Fitting a nanobody to Caloramator Cmr5

A surface that mixes greasy methionine, proline and tyrosine side chains with charged and polar ones poses a chemical problem: a binder must cover the former without stranding the latter away from water or a partner. This nanobody faced such a site on Cmr5, a CRISPR type III-B protein from Caloramator. Every complex described here was modelled, and every binding outcome was predicted rather than measured.

Target: MDKKKLLKEAESMVSFVKRNQYSNFFDHILNLIEIAENSSEDETERKQKFLKLLSLLKDDKNISILGGGKQVKQGLKDFIENHIMVRKYSDYQIANPRLQNLSLTELKYVFGWARRLAGK

Starting nanobody: QVQLQESGGGLVQAGGSLRLSCAASGRTEDIAQMGWFRQAPGKEREFVAAIDYDGDTTNYADSVKGRFTISRDNAKNTVYLQMNSLKPEDTAVYYCAAIVELYYYGYKEYWGQGTQVTVSS

Numbering runs sequentially along each chain, not by an antibody scheme. At the start, the nanobody's third binding loop, CDR3, lay across Cmr5 from Arg19 to Met85 and Arg98, while its framework met target residues 88 to 90. Each mutant was built on and compared with the parent, the best nanobody so far.

1. Tyr105 to Pro was paired with Tyr107 to Leu. Tyr105 had rested on target Ser12, Ser15 and Phe16; Tyr107 had covered target His83, Met85 and Asn96 and hydrogen-bonded to Asn82 and Arg98. Predicted binding was essentially unchanged, and the parent stayed. Pro105 only grazed target Arg19, while Leu107 still covered Met85 and Asn96, suggesting that neither ring was indispensable.

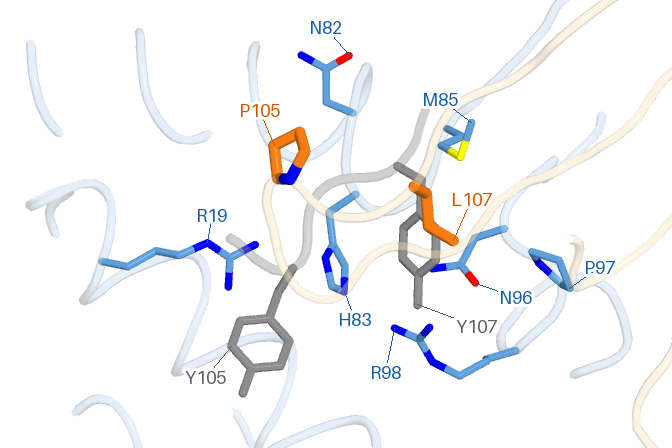
Tyr105 to Pro and Tyr107 to Leu are shown near target Arg19 and Met85, with old side chains gray, new ones orange and target residues blue. In every panel, a dashed line is a polar contact in that particular model; the text counts only contacts that most of the models share.

2. Gly106 to Pro came with Tyr107 to Ile. The glycine had brushed target Phe16 and Asn82, and the tyrosine had shared a backbone hydrogen bond with Asn82. The mutant was a far poorer predicted binder. No reliable pose emerged, perhaps because proline and branched isoleucine restricted the loop's backbone.

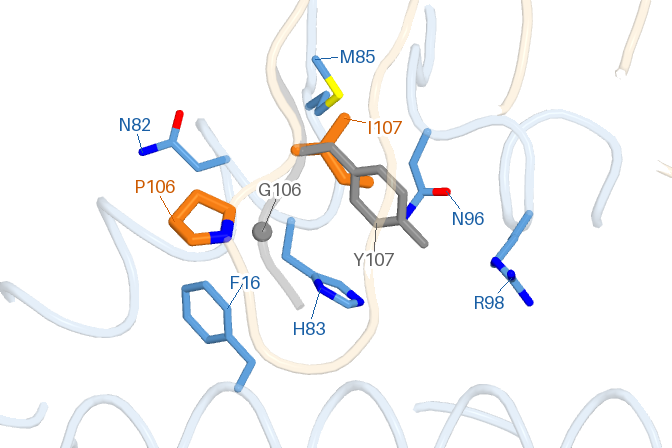
Gly106 to Pro and Tyr107 to Ile are overlaid on the parent's pose near target Phe16, Asn82 and Met85.

3. Tyr107 to Asn alone replaced the ring covering target His83, Met85 and Asn96. The modelled interface deteriorated. Asn107 kept the Asn82 bond and Met85 contact and bonded to the backbone of His83, but no longer reached target Asn96 or Arg98. A small polar side chain probably covered this patch too poorly.

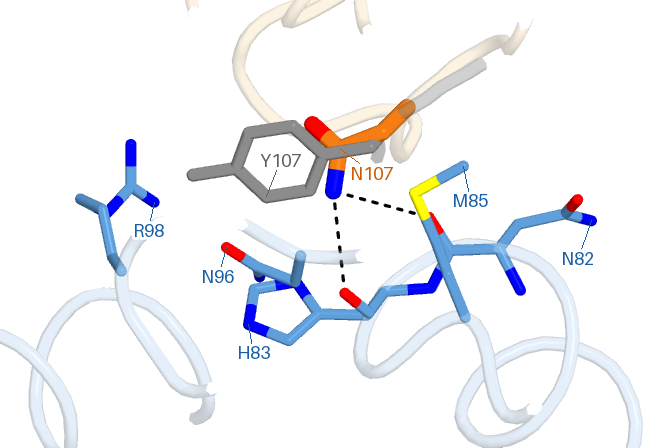
Tyr107 to Asn is shown with target Asn82, His83, Met85 and Asn96.

4. Asn59 to Asp, in CDR2, accompanied Tyr104 to Ile. Asn59 had skimmed target Asn101, and Tyr104 had leaned on target Arg19. By the model, this mutant was much less likely to bind. It had no dependable pose, so contacts could not explain the loss or assign it to either mutation.

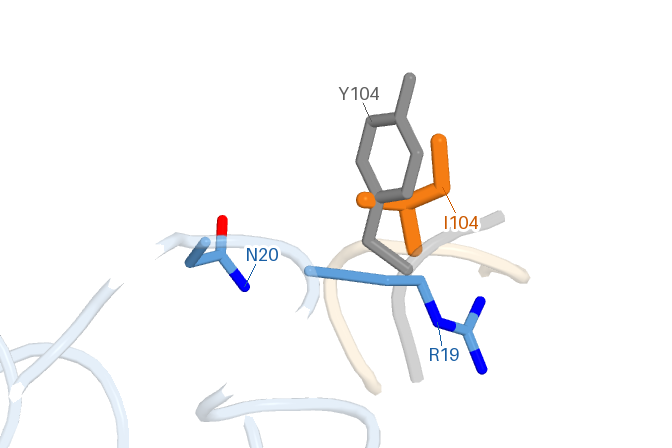
Tyr104 to Ile appears beside target Arg19 and Asn20.

5. Tyr103 to Glu and Tyr104 to Arg put charges in place of two rings, the first without a steady partner, the second against target Arg19. The pair underperformed in silico. Both new side chains made only glancing contact, and Arg104 may have been repelled by Arg19.

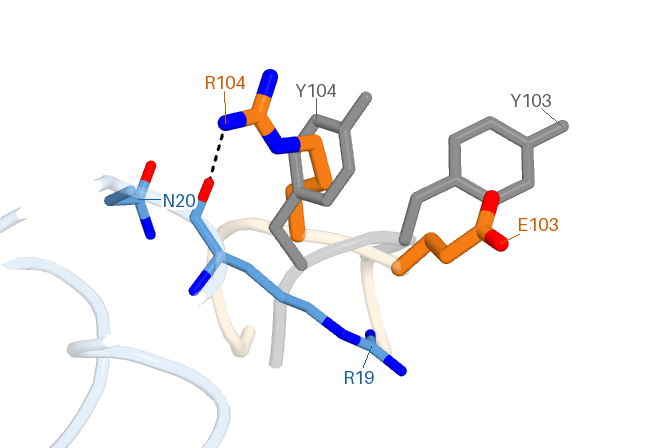
Tyr103 to Glu and Tyr104 to Arg appear beside target Arg19 and Asn20.

6. Tyr104 to Gly removed the side chain resting on target Arg19. The modelled interface improved, and this mutant became the parent. Gly104 made only faint contacts, while the nanobody's Tyr105 shifted from target Phe16 to Arg19. The gain may have come from letting the loop settle differently.

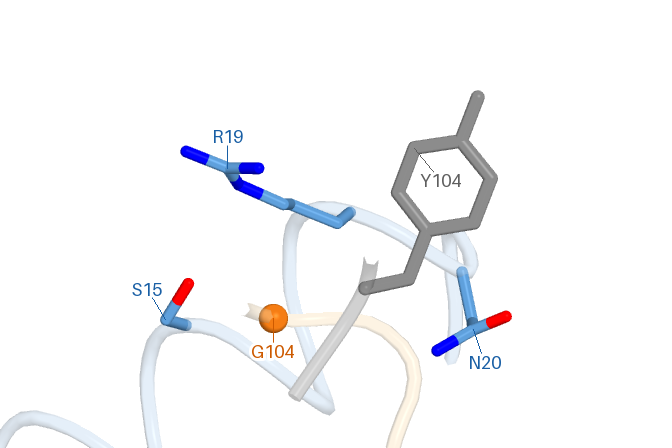
Tyr104 to Gly is shown with target Ser15, Arg19 and Asn20.

7. Tyr107 to Leu was combined with Lys108 to Arg. The tyrosine had spanned target His83, Met85, Asn96 and Pro97; the lysine had just reached Met85. The combination was computed to be unfavorable. Arg108 added no contact, Leu107 lacked the backbone bond to target Asn82, and the nanobody's Ile99 and Glu109 came off Met85, suggesting a loosened loop.

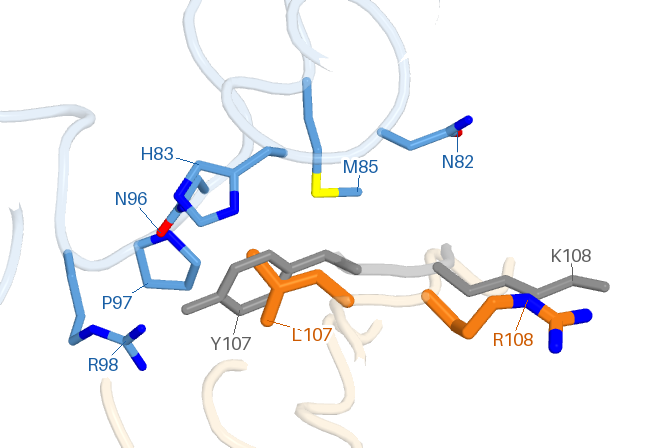
Tyr107 to Leu and Lys108 to Arg are drawn with target Asn82, Met85 and Asn96.

8. Tyr105 to Phe and Gly106 to Pro altered a ring lying on target Arg19 and a glycine close to target Asn82. The modelled interface deteriorated sharply. Phe105 still met Arg19, but the nanobody's Tyr107 left target His83, and its Ile99 and Glu109 left Met85. Proline was the likelier culprit, given mutant 2, though it was never tested alone.

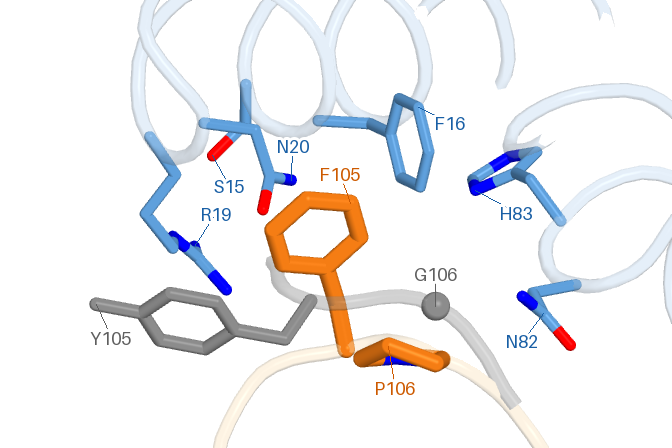
Tyr105 to Phe and Gly106 to Pro are shown with target Arg19, Asn82 and His83.

9. Glu101 to Pro and Tyr107 to Lys replaced two partners of target Arg98, one salt-bridged and one hydrogen-bonded. The mutant underperformed badly in silico, and the model could not place it with confidence. Removing an acid and adding a positive charge near that arginine plausibly hurt, as might stiffening the loop.

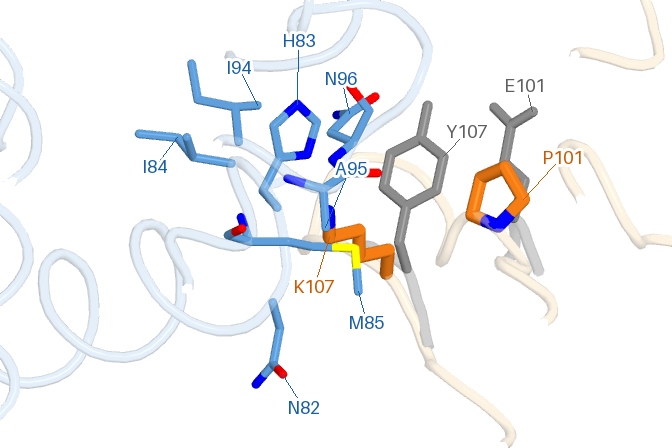
Glu101 to Pro and Tyr107 to Lys are overlaid on the parent's pose near target His83, Met85 and Asn96.

10. Tyr107 to Leu was joined by Glu109 to Asp. Both old residues had touched target Met85, and the glutamate had formed a salt bridge with target Arg87. This was a better predicted binder and became the parent. Asp109 kept the bridge, and Leu107 held target Asn82, His83, Met85 and Asn96. Since leucine had brought no gain in mutants 1 and 7, the shorter acid may have helped seat the loop.

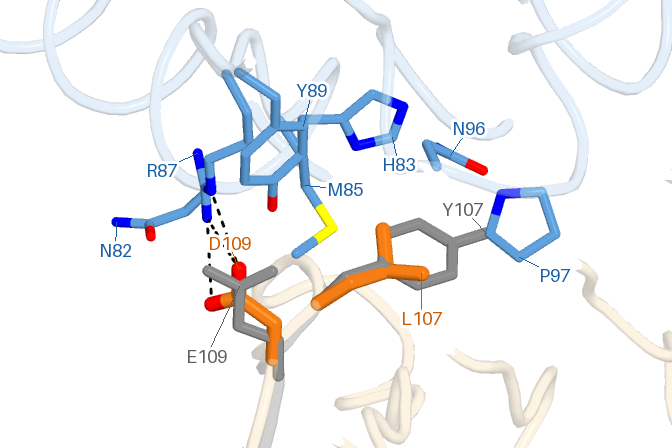
Tyr107 to Leu and Glu109 to Asp appear with target Asn82, Met85 and Arg87.

11. Asp54 to Glu lengthened a CDR2 acid that had no lasting contact with Cmr5. The mutation was computed to be about neutral and was not kept. Glu54 found no steady partner either, which probably explained the indifference.

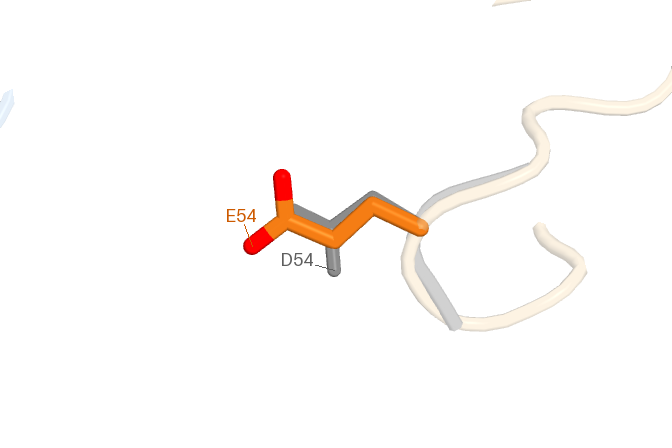
Asp54 to Glu is shown with no target residue close enough to draw.

12. Lys108 to Ile and Asp109 to Ile exchanged two charges for hydrocarbon. Lys108 had grazed target Met85, while Asp109 had lain against it and paired with target Arg87. Binding became far less likely, by the model, and no trustworthy pose remained. Losing the salt bridge was a plausible cause, though neither mutation was isolated.

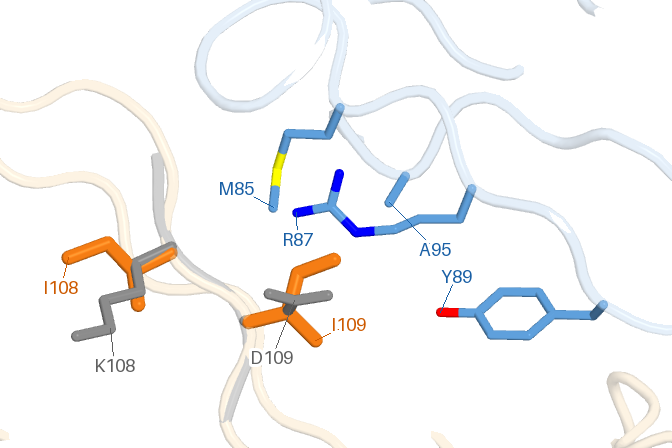
Lys108 to Ile and Asp109 to Ile are overlaid on the parent's pose near target Met85 and Arg87.

13. Tyr105 to Gly and Gly106 to Arg moved the bulk along by one position. Tyr105 had rested on target Arg19; Gly106 had skimmed target Phe16, Asn82 and His83. The mutant outperformed the parent in silico and replaced it. Arg106 formed a salt bridge with target Asp78, hydrogen-bonded to Asn20 and lay along Asn82, while the backbone of Gly105 bonded to His83. The arginine likely supplied the gain, perhaps with glycine making room.

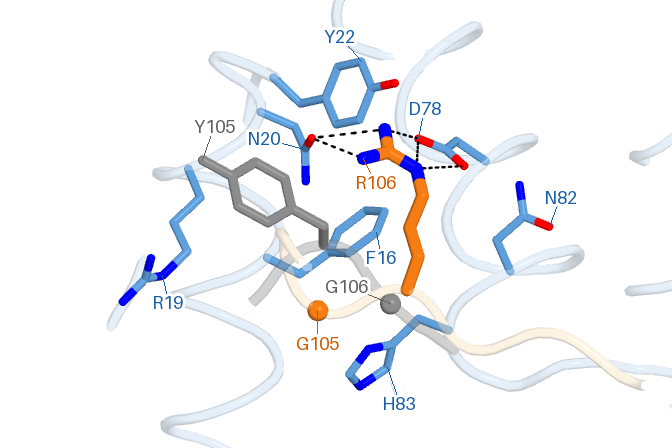
Tyr105 to Gly and Gly106 to Arg are drawn with target Asn20, Asp78, Asn82 and His83.

14. Gln33 to Glu, in CDR1, came with Gly55 to Asp, in CDR2. Gln33 had touched target Pro97 and hydrogen-bonded to target Gln100; Gly55 had no regular partner. The result was a poorer predicted binder. Glu33 kept both interactions and Asp55 made none, so the contacts did not explain the decline.

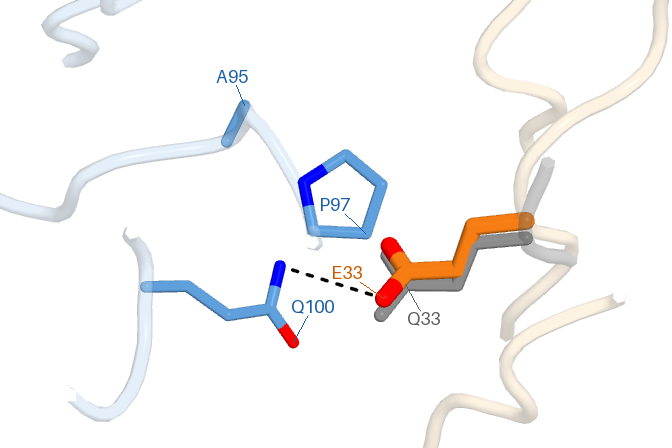
Gln33 to Glu appears with target Ala95, Pro97 and Gln100.

15. Gly104 to Leu was paired with Leu107 to Tyr. The glycine's backbone had bonded to target Asn20, and the leucine had covered target His83, Met85 and Asn96. The mutant roughly matched the parent in silico and was not adopted. Leu104 settled against target Arg19 and Asn20, and Tyr107 reached Pro97 and Arg98. However, the nanobody's Glu101 lost its bridge to Arg98, possibly cancelling those gains.

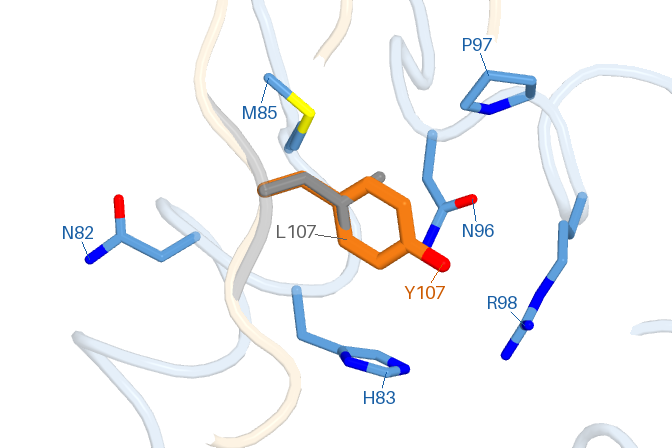
Leu107 to Tyr is shown with target Met85, Asn96, Pro97 and Arg98.

16. Ile99 to Phe enlarged the CDR3 side chain nestled against target Met85 and Pro97. It was computed to be strongly unfavorable. Phe99 touched the same residues, but the nanobody shifted, losing the Gln33 bond to target Gln100, the Phe37 contact with target Tyr89 and the Glu44 bridge to target Lys88. The ring was probably too large for the space.

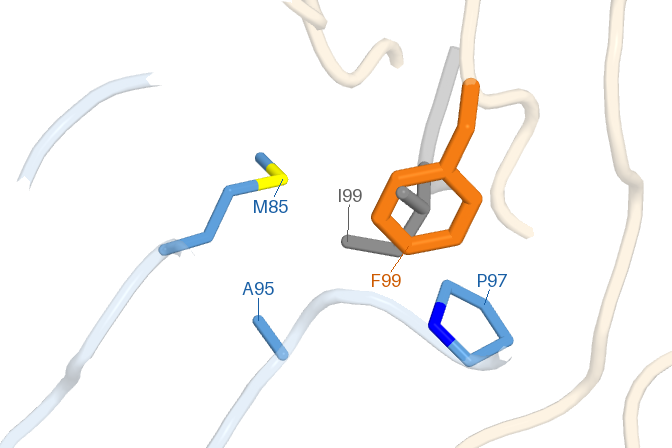
Ile99 to Phe is drawn with target Met85, Ala95 and Pro97.

The best design overall was mutant 13, a far better predicted binder than the starting nanobody, with a confidently modelled interface. It carried Tyr104 to Gly, Tyr105 to Gly, Gly106 to Arg, Tyr107 to Leu and Glu109 to Asp.

Final nanobody: QVQLQESGGGLVQAGGSLRLSCAASGRTEDIAQMGWFRQAPGKEREFVAAIDYDGDTTNYADSVKGRFTISRDNAKNTVYLQMNSLKPEDTAVYYCAAIVELYGGRLKDYWGQGTQVTVSS

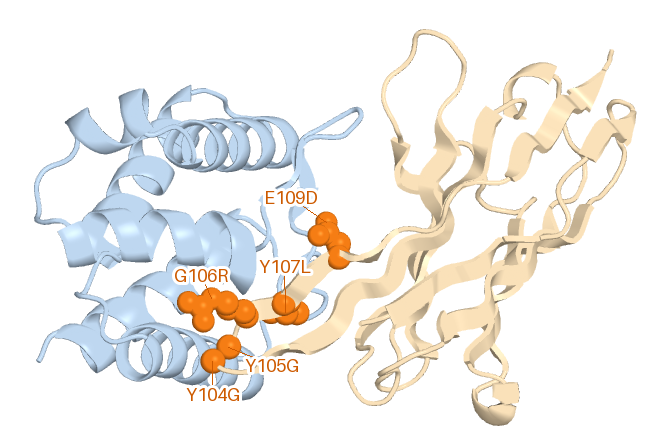
The final complex is shown with Cmr5 pale blue, the nanobody pale orange and the side chains that differ from the start as orange spheres.

The predictions favored a hydrophobic centre ringed by matched charges. Nanobody Ile99 covered target Met85 and Pro97, while leucine or tyrosine at 107 covered His83, Met85 and Asn96 and made a backbone bond to Asn82. Around them, the binder's Glu101, Arg106 and Asp109 paired with target Arg98, Asp78 and Arg87 respectively. Glycine sufficed at 104 and 105, where the backbone did the bonding. Outside CDR3, Gln33 held target Pro97 and Gln100, and framework Phe37, Glu44, Arg45 and Trp111 gripped target residues 88 to 90.

The clearest things to avoid, by the model, were phenylalanine at 99 and a small polar residue at 107. Paired mutations also argued, less directly, against proline at 106, against removing the acids at 101 and 109, and against adding acids at 33, 55 or 59.